Interviewer: How does a small protein grip a surface where an open strand edge and greasy side chains lie beside a cluster of charges? That is the problem at this site on TsaE, a tRNA threonylcarbamoyladenosine biosynthesis protein from Chloroflexota.

The target sequence: MSEISLTYLSRSPAQTEQIGARLGALLQTGDVLCLIGDLGAGKTAFARGVAAGWGSTTPVTSPTFVLIHEHQRVTDTTRLQHLDAYRLERLEDAVMLGLEDIFAGANVVIIEWADRIAPLLPEDRLWIEFAHVPEDDQARQLILSAYGQRSTALLKALKEALHL

The starting 77-residue minibinder: HPLPASVQALLNAATKILYIKTRDEDISVDKLLEYAVDFVEENLEELKEVKKVNLAFDGKVVKKYEYEEVLELVRAR

The predicted pose of the binder on its target:
């Protein structure tokens, strides 16, 4: 069971990026964001926002074959690791790629399609479910569920930043 | 050209490793290397930070190359 949750209605891709950026500004080393939802549900727009709000100076590239994209920022040596698990056919592929080392390192981690690698996820994580809104093809519903002490504090900080 | 449907390219930019993998038992290691060389040649800009190229069957790495070794094969064409 998550300790707390937040439901947020985004009315546009720009709003999805904006909430991502607000979250990104709050991230600390060891934070893990798990993004779940169908193709086109807003995960990538959100991740792009998170990287921007975190302070990434790394250009966004086409991800047609990139599985883990590493971001850096000017202020320190912390890295933001953006994993897209969509192309992982088997859990063994994630093990082969050294995902455990990614979690253990001085990293912030964002995982799209995180449900595909659920057994490998740390217990302390922020779980974010994206859904389309039937009456509005620009809108997305985000349900953020915090697991563990740090992710709970992170979600509370996000609620405060959004005045919710 | 895209890789055959039975062959995938996965890039881990954090470790600077490109994986060329398959589950197809009919593909030889030499053939998988040919696909890797083709892929590198077609994607040089995207792969400029890569340090290693690994060939994998059924989730297990069977061959490891320094990226420069693969680039030499591209240049030898």
């Amino acid at each position: 069971m998550s300790e707390i949750s937040l439901t947020y209605l985004s009315r546009s891709p720009a709003q999805t990026e904006q909430i991502g950026a607000r979250l990104g500004a709050l991230l600390q080393t060891g934070d893990v964001l798990c993004l779940i939802g169908d193709l086109g549900a807003g995960k990538t727009a959100f991740a792009r926002g998170v990287a921007a709000g975190w302070g990434s100076t790394t250009p966004v590239t086409s991800p047609t074959f990139v599985l883990i994209h590493e971001h850096q920022r000017v202020t320190d040596t912390t890295r933001l690791q953006h994993l897209d698990a969509y192309r992982l056919e088997r859990l063994e592929d994630a093990v082969m790629l050294g995902l455990e080392d990614i979690f253990a390192g001085a990293n912030v981690v964002i995982i799209e399609w995180a449900d595909r690698i659920a057994p490998l996820l740390p217990e302390d994580r922020l779980w974010i479910e994206f859904a389309h809104v039937p009456e509005d093809d620009q809108a997305r519903q985000l349900i953020l569920s915090a697991y563990g002490q740090r992710s709970t504090a992170l979600l509370k900080a996000l609620k405060e930043a959004l005045h919710l | 050209h895209p890789l055959p449907a039975s062959v995938q390219a996965l890039l881990n930019a954090a470790t600077k490793i490109l994986y060329i993998k398959t589950r197809d038992e009919d593909i030889s290691v030499d053939k998988l290397l040919e696909y890797a060389v083709d892929f590198v040649e077609e994607n040089l800009e995207e792969l400029k930070e890569v340090k290693k190229v690994n060939l994998a069957f059924d989730g297990k790495v069977v061959k490891k190359y320094e990226y420069e070794e693969v680039l030499e094969l591209v240049r030898a064409r």

Designer: The binder lays its first strand along that edge. Every structure and verdict on binding here is a prediction from a modeled interface, not a measurement. Each mutant is made from, and compared with, the best binder so far, called the template.

Interviewer: Binder N43, in the first helix, rests against target F65. What does N43D do?

Designer: It ranks far worse, and no reliable bound arrangement emerges. Aspartate is nearly the same size, so the likely trouble is a negative charge beside an aromatic ring.

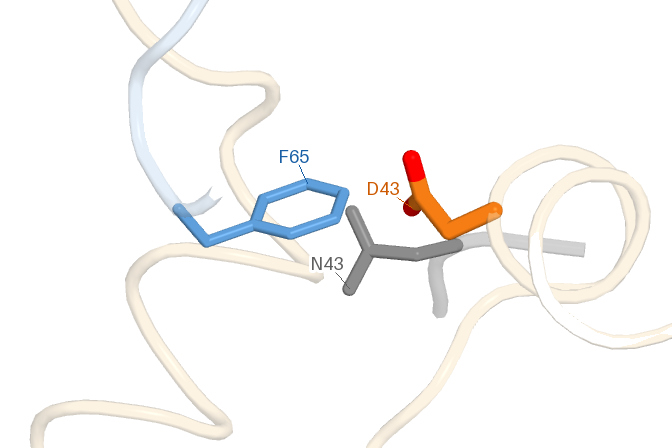
N43D overlaid on the template's pose near target F65, with the old side chain gray, the new one orange and target residues blue. Dashes in these pictures mark polar contacts in a single prediction; a bond that most other predictions lack is treated as absent in the text.

Interviewer: L11, in the binder's first strand, pairs its backbone with target F65, L67 and I68 and touches F65 and V66. What about L11W?

Designer: It is predicted to be tolerated, ranking about the same, so leucine stays. The same contacts remain, probably because backbone pairing does much of the work and either side chain can cover the patch.

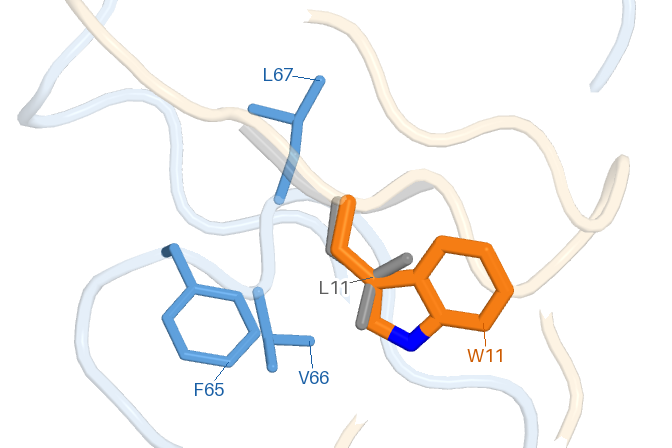
L11W with target F65, V66 and L67.

Interviewer: G59, in a binder loop, only grazes target D93 and M96. How does G59H fare?

Designer: Predicted binding is far weaker, with no dependable placement on the target. The loop may need glycine's flexibility or lack room for a ring.

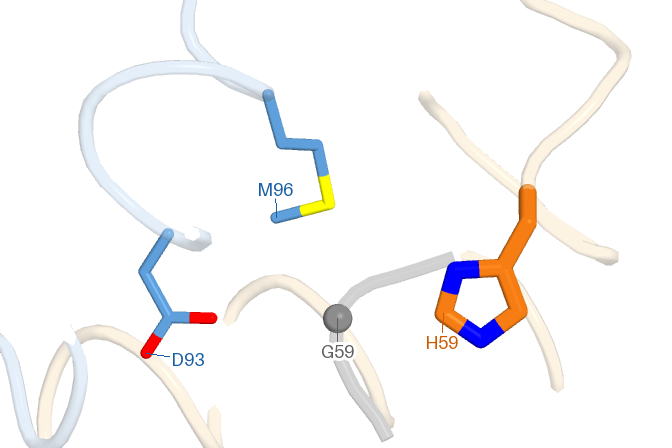
G59H overlaid on the template's pose near target D93 and M96.

Interviewer: Binder loop residue R23 lies against target R90, another positive charge. And R23Y?

Designer: That is expected to enhance affinity, and it becomes the template. Tyrosine contacts target E89, R90 and D93 and hydrogen-bonds to D93, plausibly replacing repulsion with useful packing.

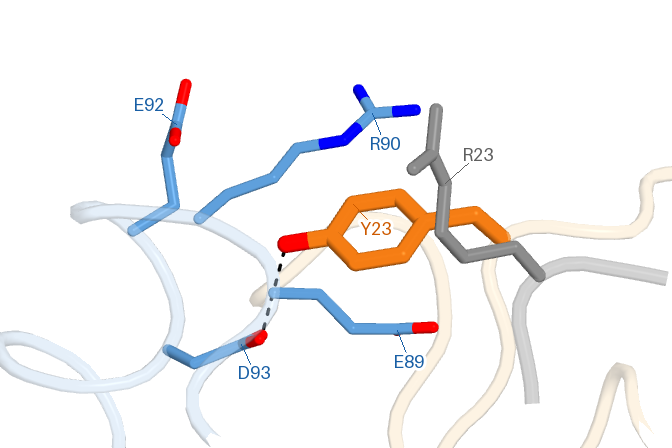
R23Y with target E89, R90, E92 and D93.

Interviewer: K21, in the binder's second strand, forms salt bridges with target E89 and D93. What happens with K21N?

Designer: The mutant ranks worse. Asparagine hydrogen-bonds to target D93 and touches M96, but that apparently cannot replace the charge pairing. Binder Q8 and Y23 also lose contacts, though L10 gains one.

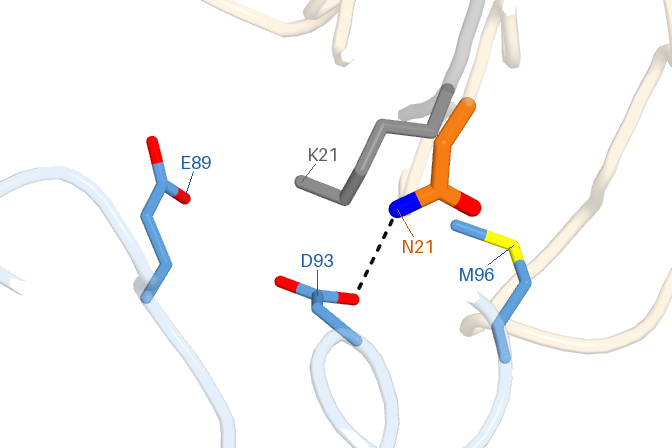
K21N with target E89, D93 and M96.

Interviewer: A14, in the loop after the binder's first strand, brushes target I68, E70 and Q81. What about A14G?

Designer: It is predicted to be very damaging, leaving the binder's placement uncertain. Such light contacts hardly explain that; perhaps glycine loosens the end of the pairing strand.

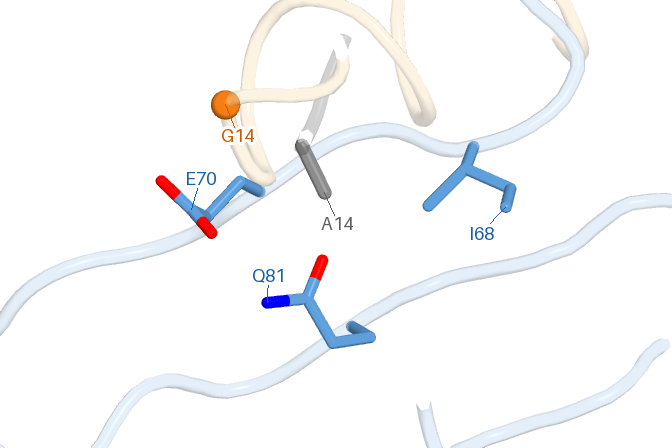
A14G overlaid on the template's pose near target I68, E70 and Q81.

Interviewer: On the template's first strand, L10 touches target L97. How does L10Y compare?

Designer: It is predicted to bind better and is carried forward. Tyrosine nestles among target L67, L88, D93 and L97, hydrogen-bonding to D93 and the backbone of R87 and E89. A ring with a polar tip seems to suit this partly greasy, partly polar pocket.

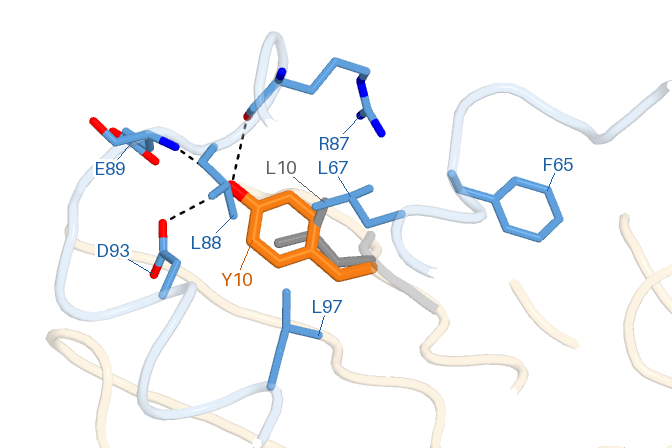
L10Y with target F65, L67, R87, L88, E89, D93 and L97.

Interviewer: On that strand, Q8 skims target R87 and E89, and A9 skims F65 and R87. What do Q8Y and A9Q do together?

Designer: The pair ranks far worse. Y8 meets target E89 and Q9 makes a backbone hydrogen bond with target R87, but binder K21 loses its E89 salt bridge and Y23 its packing against D93. Those losses may outweigh the gains, though neither mutation can be blamed alone.

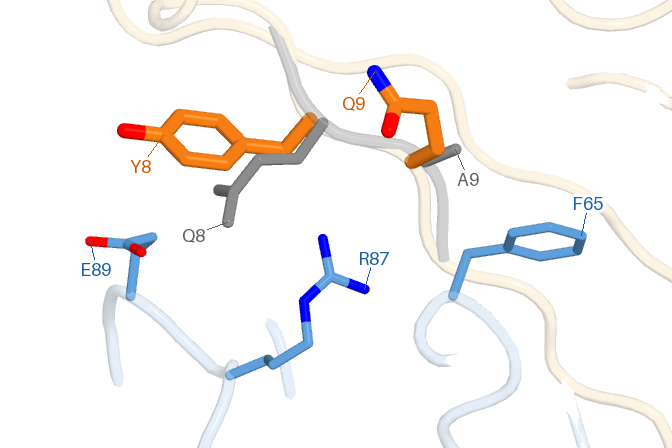
Q8Y and A9Q with target F65, R87 and E89.

Interviewer: And if that lightly engaged alanine changes by itself, as A9D?

Designer: Predicted binding is much weaker. D9 makes a backbone hydrogen bond with target R87 and binder Q8 bonds to E89, but Y10 and K21 lose their links to E89, and Y23 its D93 packing. The added acid may unsettle the network around the target's acidic patch.

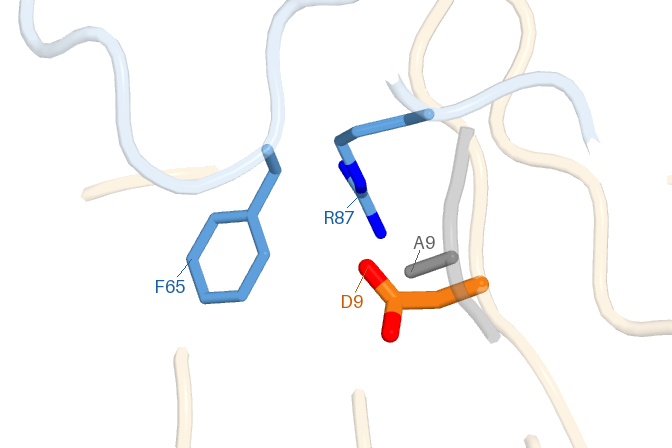
A9D with target F65 and R87.

Interviewer: Binder A14 now rests on target E70, and F39, in the first helix, on target F65. What about A14Y with F39V?

Designer: That mutant is predicted to bind far worse. Y14 reaches target Q81 and I102, while V39 has no lasting target contact and binder E46 leaves F65. Crowding at the loop, poorer cover of F65, or both could be responsible.

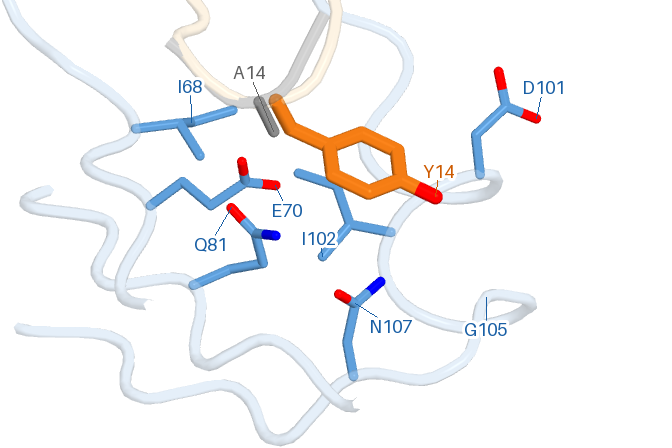
A14Y with target I68, E70, Q81, D101, I102, G105 and N107.

Interviewer: Back to binder K21, bridging target E89 and D93. What does K21E do?

Designer: It is expected to reduce affinity sharply. Glutamate puts negative charge near target D93, and binder Y10 loses its contacts with D93 and E89. Repulsion would explain why this costs more than neutral asparagine does.

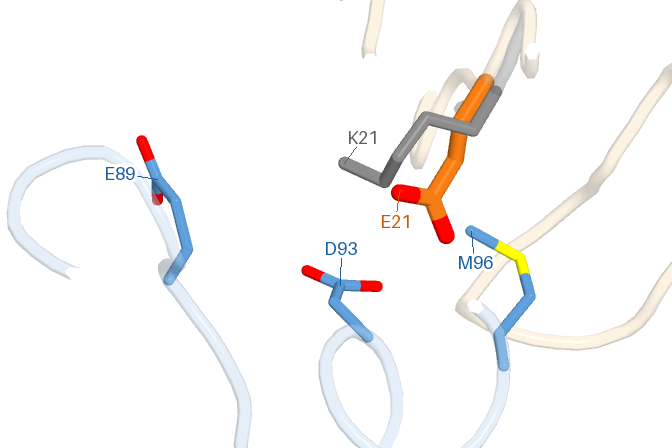
K21E with target E89, D93 and M96.

Interviewer: What about L11Y, where the binder's leucine lies over target F65 and V66?

Designer: The ranking is essentially unchanged, and the template stays. Backbone pairing and packing persist, as with tryptophan, suggesting room for a ring but no reward for one.

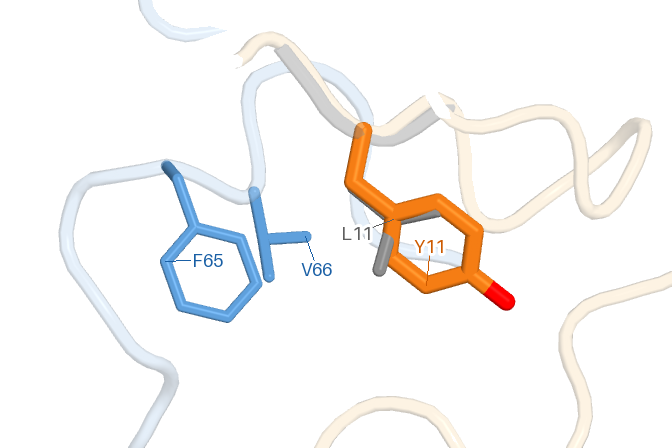
L11Y with target F65 and V66.

Interviewer: And L11K, over the same target residues?

Designer: It ranks worse. Lysine still touches target F65 and V66, but the backbone bond with I68 disappears. A charged side chain probably sits less comfortably on this nonpolar patch.

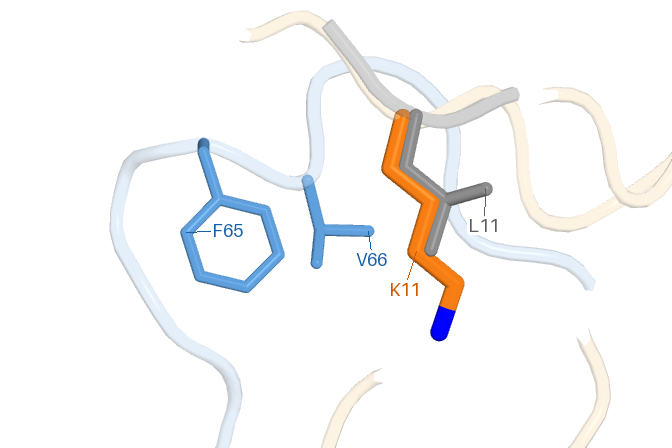
L11K with target F65 and V66.

Interviewer: Binder loop residue A13 pairs its backbone with target I68, and E46, in the first helix, touches target P63 and F65. How do A13S and E46D fare?

Designer: Together they are predicted to be advantageous, and both enter the template. Serine keeps the pairing and adds hydrogen bonds to the backbone of target I68 and E70, while D46 retains glutamate's contacts. The hydroxyl is a tempting explanation, but neither mutation is isolated.

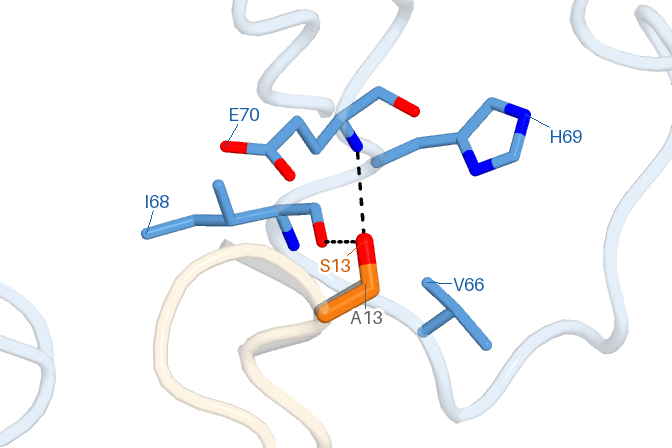
A13S with target V66, I68, H69 and E70.

Interviewer: Binder Y10 fills its pocket, bonding to target R87, E89 and D93, and D46 touches target P63 and F65. What if both revert, as Y10L and D46E?

Designer: Predicted binding is weaker. Leucine keeps only target L67 and L97, while E46 touches the same partners as aspartate. Losing tyrosine's bonds is the likelier cause, given L10Y alone, though D46E may contribute.

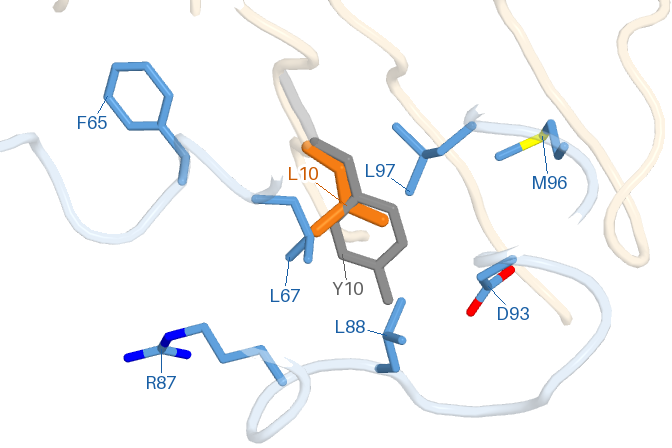
Y10L with target F65, L67, R87, L88, D93, M96 and L97.

Interviewer: Binder S13 bonds to the backbone of target I68 and E70. What does S13Y do?

Designer: It is predicted to bind worse. Tyrosine keeps the backbone pairing and touches target V66, but serine's extra hydrogen bonds vanish. Presumably the hydroxyl must sit close to the main chain to make them.

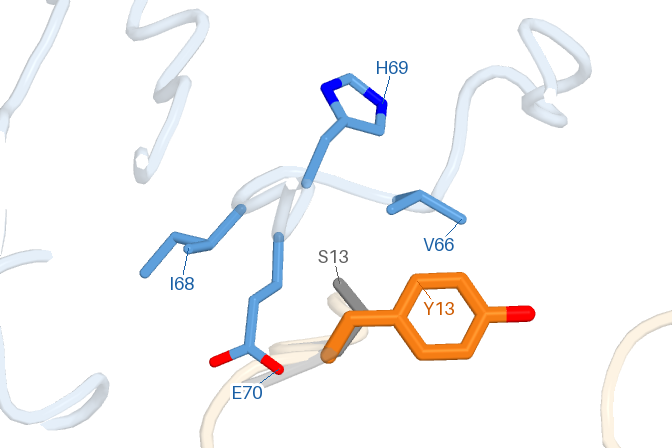
S13Y with target V66, I68, H69 and E70.

Interviewer: Binder Y10 combines hydrogen bonds with packing against target L67, L88, D93 and L97. How about Y10N?

Designer: It ranks far worse. Asparagine touches target L67 and L97 but makes none of those bonds, and binder K21 loses its bridge to E89, which bonds to binder Q8 instead. Asparagine seems too short for the polar partners and too polar for the leucines.

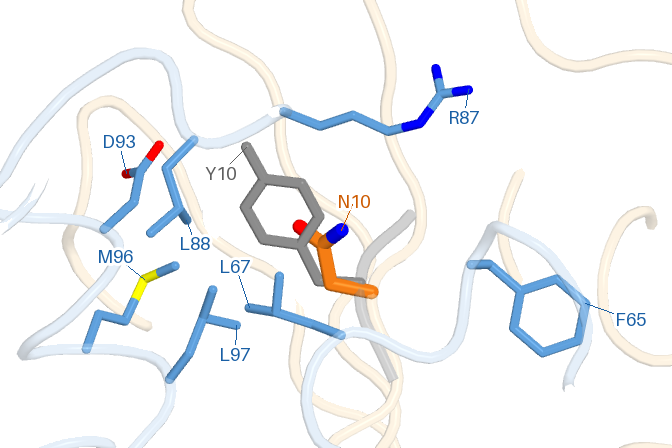
Y10N with target F65, L67, R87, L88, D93, M96 and L97.

Interviewer: And A14L, where the binder's alanine rests on target E70?

Designer: It is predicted to be strongly damaging. Leucine reaches target I68, Q81, D101 and I102, while binder Y10 loses its L88 packing and its bonds to E89 and D93. Bulk here may shift the strand and pull tyrosine out of position.

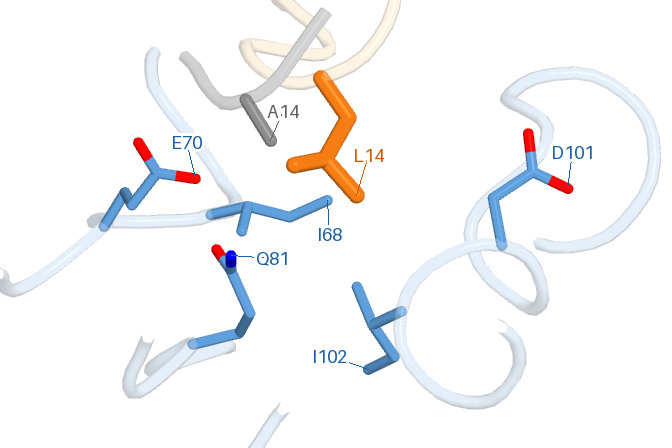
A14L with target I68, E70, Q81, D101 and I102.

Interviewer: Which design is best overall?

Designer: The template carrying L10Y, A13S, R23Y and E46D. It ranks far better than the start, and its interface is predicted with confidence.

Its sequence: HPLPASVQAYLNSATKILYIKTYDEDISVDKLLEYAVDFVEENLEDLKEVKKVNLAFDGKVVKKYEYEEVLELVRAR

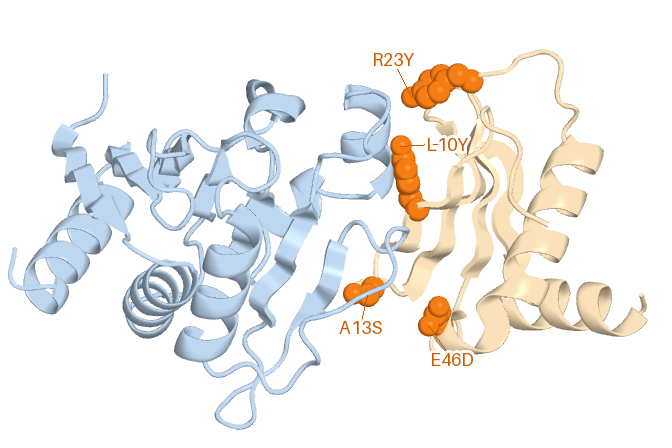
The final complex, with the target pale blue, the binder pale orange and the side chains that differ from the start as orange spheres.

Interviewer: So what does this target want from a binder?

Designer: The predictions favor a strand paired with target F65, L67 and I68 through binder positions 11 and 13. Position 11 accepts leucine or a large aromatic, and serine suits 13, although its gain is seen only alongside D46. At the target's acidic E89 and D93, they favor tyrosine at binder 10 for both packing and hydrogen bonds, positive lysine at 21, and tyrosine over arginine at 23, next to target R90.

Around that core, binder F39, N43, D46 and L47 cover target F65, and binder Y19, A56 and V61 cover target M96, though most of these are never varied alone. The predictions disfavor acids at binder 9, 21 and 43, lysine at 11, tyrosine at 13 and histidine in place of G59. At 14 they favor alanine over both smaller and bulkier replacements. Above all, new contacts seem a poor trade when they disturb Y10 and K21.